Fitting a nanobody to a DUF6894 family protein

The site on this DUF6894 family protein from Microvirga poses a mixed chemical problem. Phenylalanines and a proline offer a greasy helical surface, while the neighbouring strands carry arginines and exposed backbone. A binder has to cover the hydrocarbon without leaving polar groups buried and unpartnered.

Target: MPQYNFVICNSRGRAKYPRSFDLPDIEAARHAALKIARVFTEVVPFWRGLPPEQKSDFVVEIVDEAGETTLTVPFRDVDELKP

Starting nanobody: QVQLQESGGGLEQPGGSLRLSCATSGVTGKILQVGWYRQAPGKQRELVATFIGEDLIWYADFVEGRFTISRDNAKNTVYLQMNGLRPEDTAVYYCHAEIYDSRYGRYYQYWGQGTQVTVSS

This is the structural model for those sequences.
């Protein structure tokens, strides 16, 4: 299975997610990125205090084994996850 | 009572280094976030670097690899190693934490008093 890493970032900063995941394909990696984004928005206190315009530019970058960003998943896509 | 006490600020030349310390005391609950903000005169306070939980570390892009956040749990202290200092790093640096308070069943934010960092040629 391909290994993926995840970076949470926006125009001001970034955090590398500390765990890599072995996932079957990019669609599975995108699903994992959405779950990471959802957890980040629900529990991270500095996120809750940001103005709306600063919240809209958060993404999760999906990084493959070669170090290339293969997909960028906007936080706004978290609404696609079922309730 | 939770207290955050910063130290290690001072006057430095461009390219120099400083190490800031934030000693925490009175913590009886889980630390959700602990890290560093800064505020330059006439500017809004901005996040520099922070731990989120145990493993996740956020750095502002302006840090550009020059600063490293770390902590020593035995000493209840969080550090900011600042290398490659520039005049634009001149600011008051604040320790900030969000900590669970079991008496009220919620998370509260705490700020230190700040430590001045001045970088001049």
């Amino acid at each position: 299975m391909p290994q993926y890493n995840f970076v949470i970032c926006n125009s001001r900063g970034r955090a590398k997610y500390p765990r890599s995941f072995d996932l079957p394909d990019i669609e599975a990696a995108r699903h994992a990125a959405l779950k990471i984004a959802r957890v980040f928005t629900e529990v991270v206190p500095f996120w809750r205090g940001l103005p709306p315009e600063q919240k809209s530019d958060f993404v999760v970058e999906i990084v493959d084994e070669a170090g290339e960003t293969t997909l960028t998943v906007p936080f706004r896509d978290v609404d696609e996850l079922k309730p | 009572q939770v207290q955050l006490q910063e130290s290690g600020g001072g006057l430095e030349q461009p390219g120099g280094s400083l190490r800031l310390s934030c000693a925490t005391s009175g913590v009886t609950g889980k630390i959700l976030q602990v890290g560093w903000y800064r505020q330059a005169p006439g500017k809004q306070r901005e996040l520099v670097a922070t731990f989120i939980g145990e493993d996740l570390i956020w750095y502002a892009d302006f840090v550009e690899g020059r600063f490293t956040i770390s902590r020593d749990n035995a000493k209840n202290t969080v550090y900011l190693q600042m290398n490659g200092l520039r005049p634009e790093d001149t600011a008051v640096y604040y320790c900030h934490a969000e900590i669970y308070d079991s008496r009220y069943g919620r998370y509260y934010q705490y700020w230190g008093q700040g430590t001045q960092v001045t970088v001049s040629s």

Residues are numbered sequentially along each chain, not by an antibody scheme. Every structure here is computed, and the verdicts on binding come from those models rather than from measurement.

At the start, the nanobody's CDR2 loop lies across the target's strands and helical surface, with framework residues Leu47 and Asp61 also in contact. CDR1 and CDR3 approach target Pro45. This design is the first running best, and each mutant is built on the running best and compared with it.

Mutant 1. The variant with Gln33 to Val and Ile52 to Trp is predicted to bind far worse. In CDR1, Gln33 only grazes target Pro45, while CDR2's Ile52 sits against target Phe40, Val44 and Phe46. The mutant cannot be placed reliably, so its contacts are unknown. An indole may be too bulky for the isoleucine's space, though either mutation could be responsible.

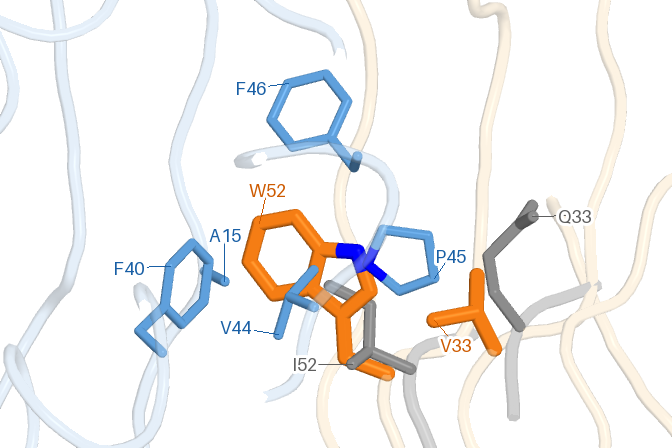
Ile52 to Trp and Gln33 to Val near target Phe40, Val44, Pro45 and Phe46, with old side chains gray, new ones orange and target residues blue. These views use one predicted model apiece and draw its polar contacts as dashes; the text follows the consensus of the predictions, so the two can differ.

Mutant 2. The expected effect of Trp58 to Leu on affinity is severely detrimental. This CDR2 tryptophan spans the target's Ile8, Cys9, Asn10, Gly13, Arg14, Ala15, Phe46 and Phe58. With leucine, no dependable binding mode emerges. Leucine is hydrophobic too, which suggests that the site needs the breadth of the flat ring system.

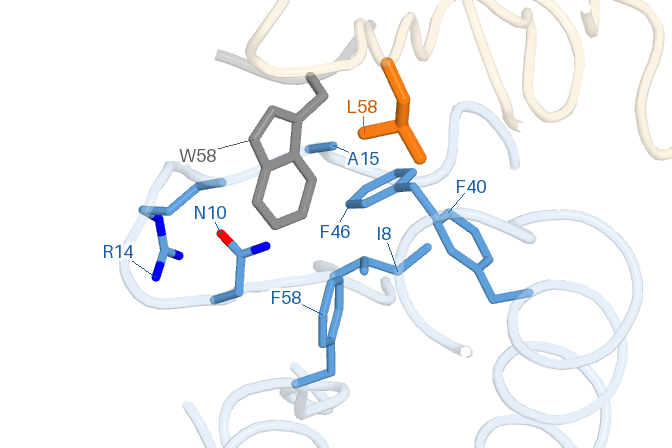
Trp58 to Leu, with target Ile8, Asn10, Arg14, Ala15, Phe46 and Phe58.

Mutant 3. Trp58 to Tyr with Tyr59 to Phe shows sharply reduced binding in the prediction. The way the chains meet becomes uncertain. Tyr59, also in CDR2, hydrogen bonds to target Arg14 backbone to backbone, which phenylalanine could do equally well. Suspicion therefore falls on position 58, where a smaller aromatic may cover too little.

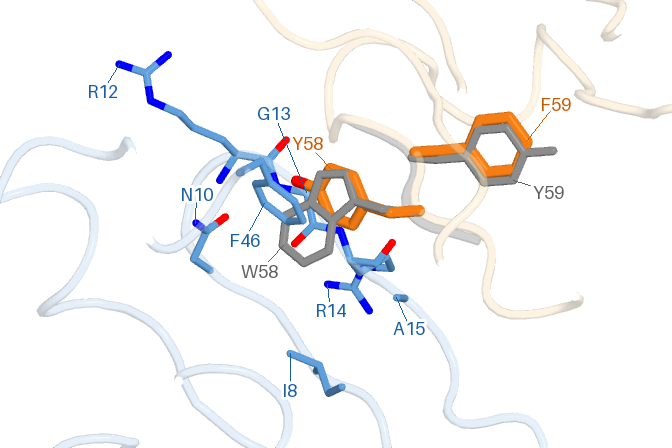
Trp58 to Tyr and Tyr59 to Phe, overlaid on the earlier pose near target Ile8, Arg14, Ala15 and Phe46.

Mutant 4. Changing Ile52 to Leu, Leu56 to Gln and Ile57 to Ser seems to hurt predicted binding badly. Within CDR2, Leu56 rests on target Ala15 and Phe40, while Ile57 just brushes Arg14, Ala15 and Lys16. The mutant yields no trustworthy complex. Making two hydrophobic residues polar while reshaping a third plausibly spoils the loop's fit.

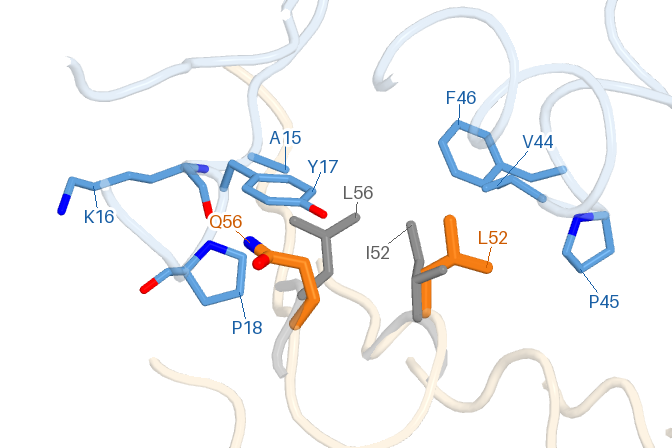
Ile52 to Leu and Leu56 to Gln, overlaid on the earlier pose near target Ala15, Pro18, Val44 and Phe46.

Mutant 5. Relative to the running best, Gln109 to Asp greatly weakens the modelled association. Neither side chain at this CDR3 position keeps in touch with the target, and the only new contact is between binder Tyr107 and target Arg48. The contacts do not explain the loss.

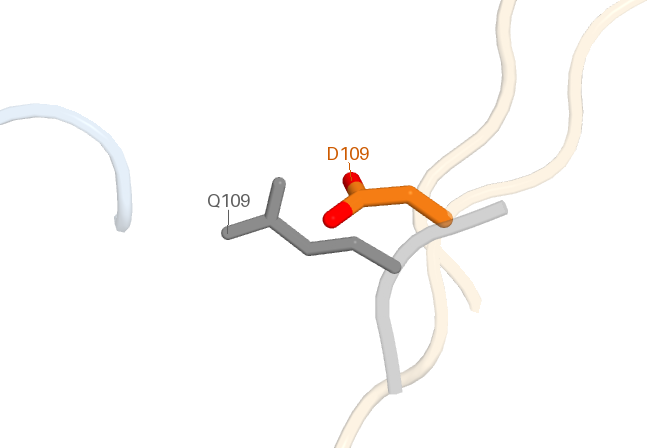
Gln109 to Asp, with no target residue near enough to draw.

Mutant 6. The variant carrying Asp55 to Leu and Tyr59 to Asp is predicted to be strongly affinity-lowering. Both CDR2 positions keep their contacts, 55 with target Pro18 and 59 with the Arg14 backbone. However, binder Asp61 loses its salt bridge to target Arg14 and its packing against Arg12. A new carboxylate so close to Asp61 may disturb it, although the two mutations are not tested separately.

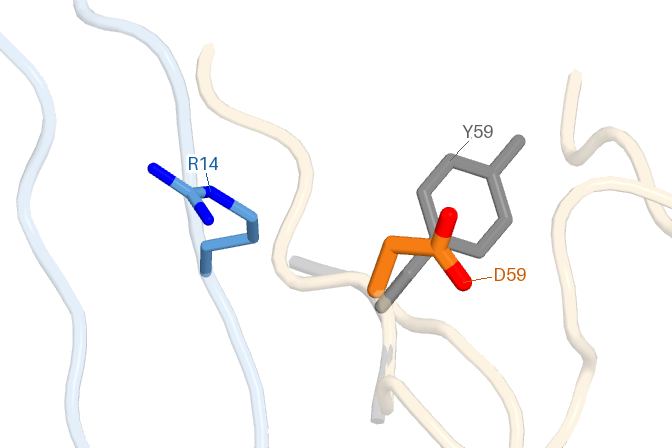
Tyr59 to Asp beside target Arg14.

Mutant 7. With Glu98 to Ala and Arg106 to Glu, both in CDR3, the nanobody is expected to bind far worse. Glu98 touches target Pro45 and forms a salt bridge with Arg48, whereas Arg106 has no regular partner on the target. The mutant's position is unresolved. Shortening residue 98 or reversing the charge at 106 could each be the cause.

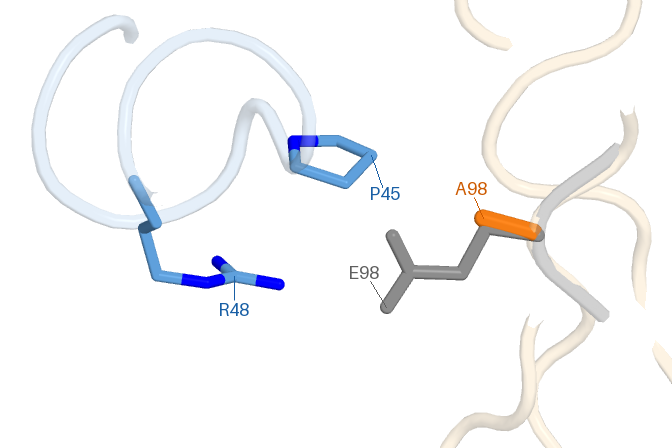
Glu98 to Ala, overlaid on the earlier pose with target Pro45 and Arg48.

Mutant 8. The computed effect of Val34 to Leu plus Gly105 to Arg on affinity is beneficial. Neither position, in CDR1 and CDR3 respectively, makes lasting contact with the target before or after. The gain may come indirectly through loop shape, but the contacts cannot say. Both mutations enter the running best.

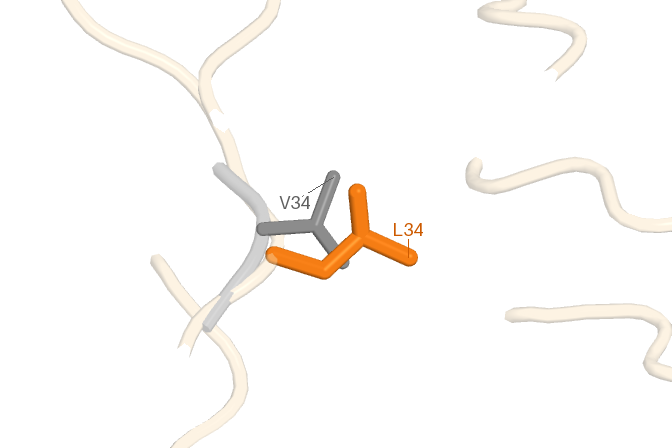
Val34 to Leu, with no target residue within drawing range.

Mutant 9. Gln33 to Leu shows much poorer predicted binding. In the running best, Gln33 lies against target Pro45 and Phe46, and leucine keeps only Phe46. Binder Trp58 trades target Phe46 for Trp47, Asp61 loses target Gly13, and Glu98 leaves Pro45. The branched side chain seems to shift the whole interface, so a greasier residue is not automatically a better match for a greasy patch.

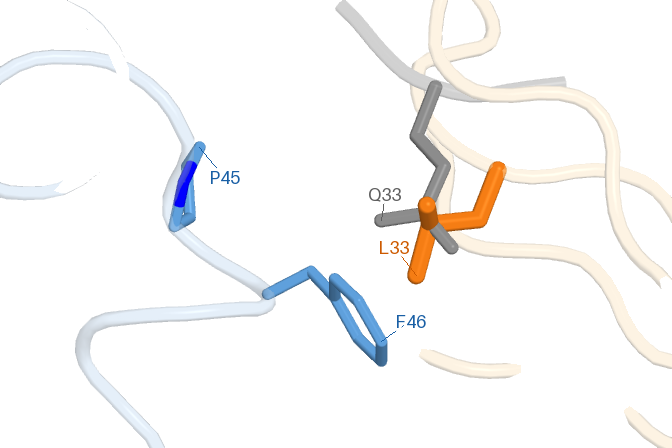
Gln33 to Leu next to target Pro45 and Phe46.

Mutant 10. The Glu98 to Lys change seems to help predicted binding. The glutamate's salt bridge to target Arg48 and its packing against Pro45 give way to a hydrogen bond from lysine to the Pro45 backbone. Binder Tyr107 settles onto Pro45, while Ile52 loses target Val44. Lysine can donate to a backbone carbonyl as a carboxylate cannot, which may contribute, and the salt bridge appears dispensable. Lys98 is carried forward.

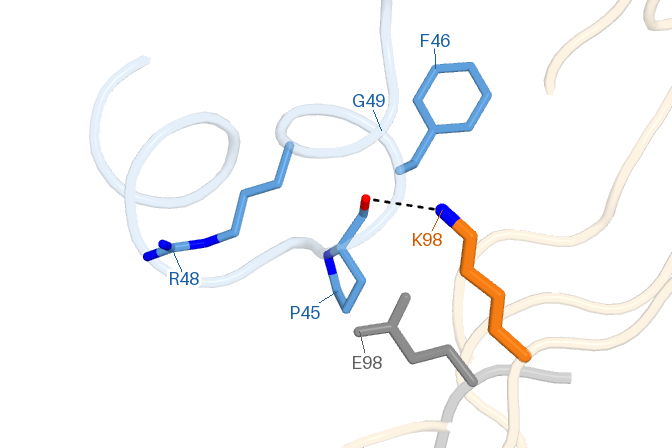
Glu98 to Lys, with target Pro45, Phe46, Arg48 and Gly49.

Mutant 11. Compared with the running best, Lys30 to Arg leaves the modelled association about the same. This CDR1 swap preserves a positive charge at a position where neither residue engages the target, so little change is reasonable. Lys30 stays.

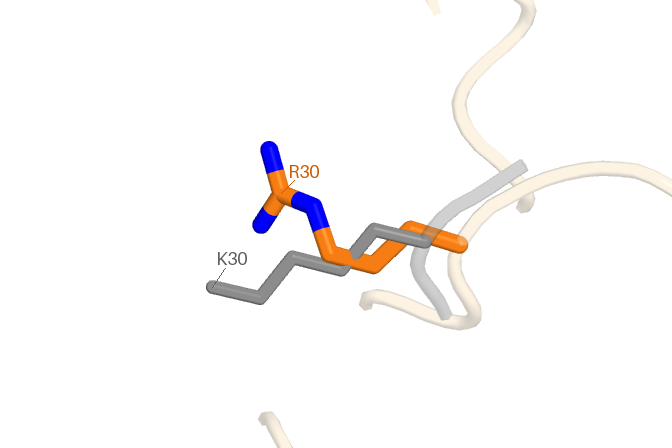
Lys30 to Arg, with no target residue close enough to appear.

Mutant 12. The pairing of Ile57 to Tyr and Tyr107 to Arg is predicted to lower affinity steeply. No credible arrangement of the chains results. Ile57 is marginal to the interface, but CDR3's Tyr107 now covers target Pro45. Aromatic rings stack well on proline, so losing this one is a plausible cost, as is extra bulk in CDR2.

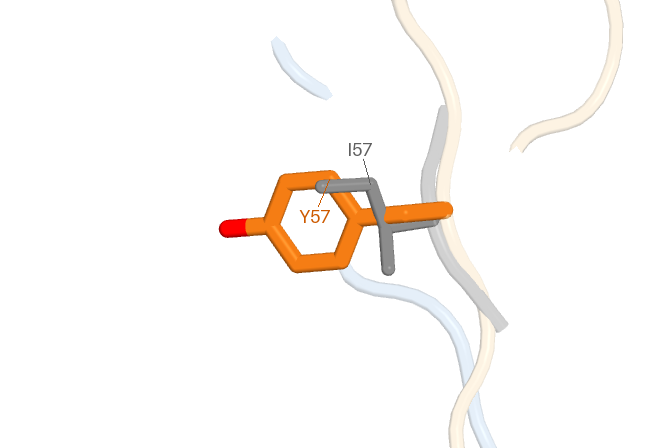
Ile57 to Tyr, overlaid on the earlier pose, with no target residue near enough to show.

Mutant 13. The variant with Leu32 to Ala, Gly53 to Ser and Gln109 to Asp is predicted to bind better. In CDR1, alanine still reaches target Pro45, as leucine does, while Ser53 in CDR2 and Asp109 make no consistent target contact. Binder Gln33 picks up target Phe46, Thr50 loses it, and the Lys98 hydrogen bond disappears. A smaller residue 32 may let CDR1 sit more comfortably, but no mutation can be credited alone. Asp109, damaging in mutant 5, is tolerated in this setting. All three join the running best.

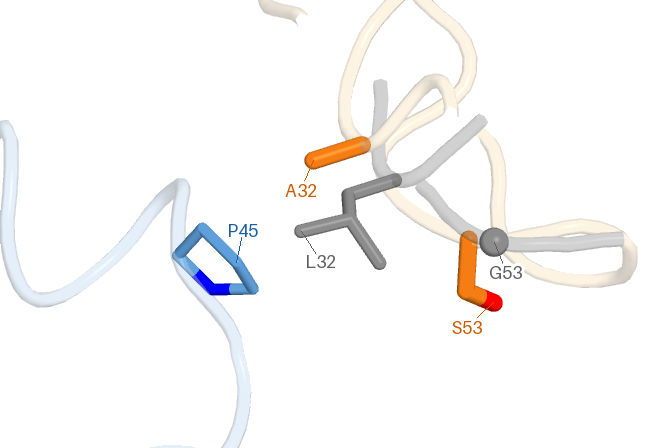
Leu32 to Ala and Gly53 to Ser, with target Pro45.

Mutant 14. The expected effect of Ile52 to Tyr, Leu56 to Asp and Ile57 to Leu on affinity is highly detrimental. The modelling fails to settle on a complex. Ile52 covers target Phe40 and Phe46, and Leu56 covers Ala15 and Phe40. A larger ring could crowd this patch, and a carboxylate would be costly to bury there.

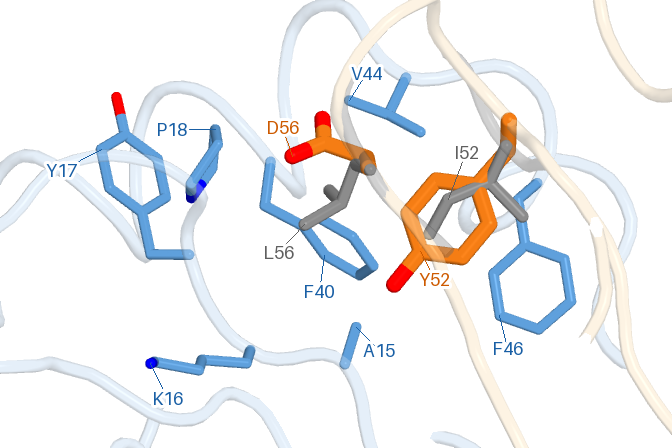
Ile52 to Tyr and Leu56 to Asp, overlaid on the earlier pose near target Ala15, Phe40 and Phe46.

Mutant 15. Leu56 to Glu with Trp58 to Val shows greatly reduced binding in the model. The new contacts are too uncertain to read. Glutamate puts charge where leucine meets target Ala15 and Phe40, and valine offers a fraction of the tryptophan's surface. Either might be enough to undo the fit.

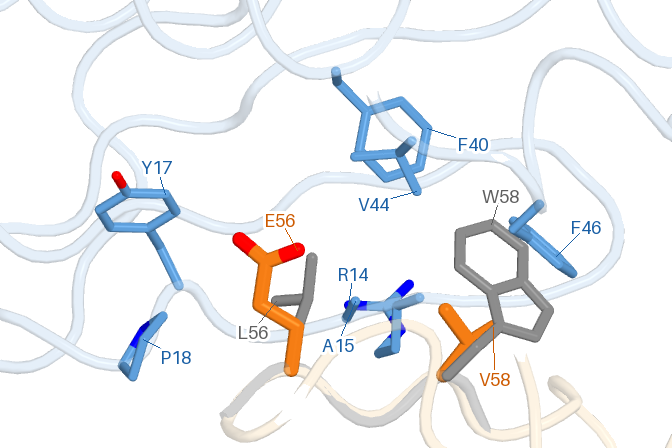
Trp58 to Val and Leu56 to Glu, overlaid on the earlier pose near target Arg14, Ala15, Phe40 and Phe46.

Mutant 16. Changing Ile57 to Met, Trp58 to Val and Tyr107 to Ile seems to do heavy damage to predicted binding. The nanobody finds no convincing seat. All the replacements are hydrophobic, but the rings over the target's strands and Pro45 are both gone. Judging from mutant 2, losing Trp58 could suffice.

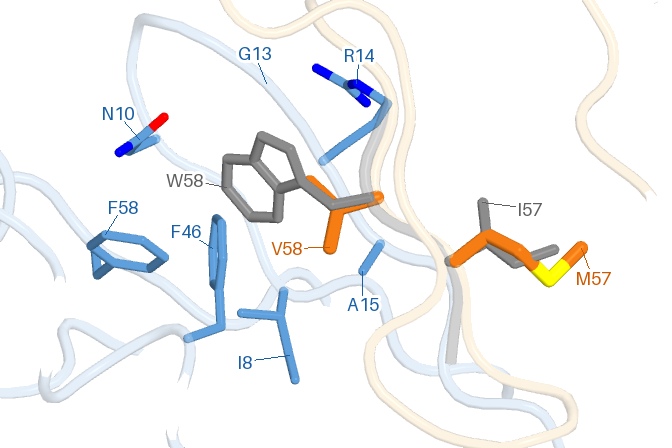
Trp58 to Val and Ile57 to Met, overlaid on the earlier pose near target Ile8, Arg14, Phe46 and Phe58.

Mutant 17. Relative to the running best, Trp58 to Leu with Tyr59 to Trp markedly weakens the computed association. The docking geometry is doubtful. Adjacent side chains in an extended chain point opposite ways, so a tryptophan at 59, which meets target Arg14 through its backbone, probably cannot fill the space left at 58.

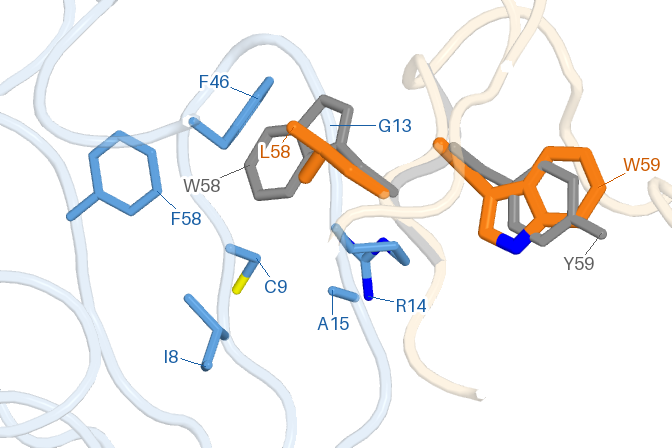
Trp58 to Leu and Tyr59 to Trp, overlaid on the earlier pose near target Ile8, Arg14, Phe46 and Phe58.

The best design overall is mutant 13, which carries Leu32 to Ala, Val34 to Leu, Gly53 to Ser, Glu98 to Lys, Gly105 to Arg and Gln109 to Asp. It is predicted to bind far better than the start, with a confidently modelled interface.

Final nanobody: QVQLQESGGGLEQPGGSLRLSCATSGVTGKIAQLGWYRQAPGKQRELVATFISEDLIWYADFVEGRFTISRDNAKNTVYLQMNGLRPEDTAVYYCHAKIYDSRYRRYYDYWGQGTQVTVSS

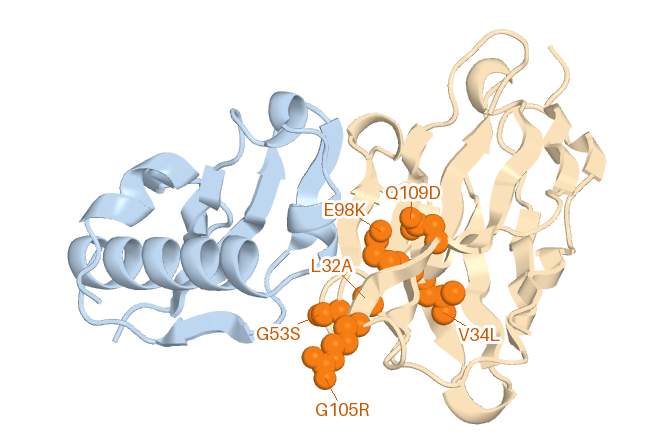
The final complex, with the target pale blue, the binder pale orange and side chains that differ from the start as orange spheres.

What does this target want? The predictions favor a tryptophan at binder position 58, spanning the target's strands, Phe46 and Phe58. Every mutant lacking it fares far worse. Beside it they favor medium-sized aliphatic side chains, Ile52 and Leu56, over target Phe40, with Ile52 and Leu47 against Phe46. Mutants with larger rings at 52 or polar groups at 56 do poorly, though these always come with other mutations.

Along the strand edge, the favored designs keep backbone hydrogen bonds from Tyr59 to target Arg14 and from Asp61 to target Arg12, plus Asp61's salt bridge to Arg14. Another acid at 59 looks risky. Around target Pro45 and Phe46, the best model has a small Ala32, Gln33 rather than leucine, and an aromatic Tyr107, with lysine preferred to glutamate at 98. The predicted gains come from leaving CDR2's contact residues intact and adjusting their surroundings, where a mutation's effect can depend on what accompanies it.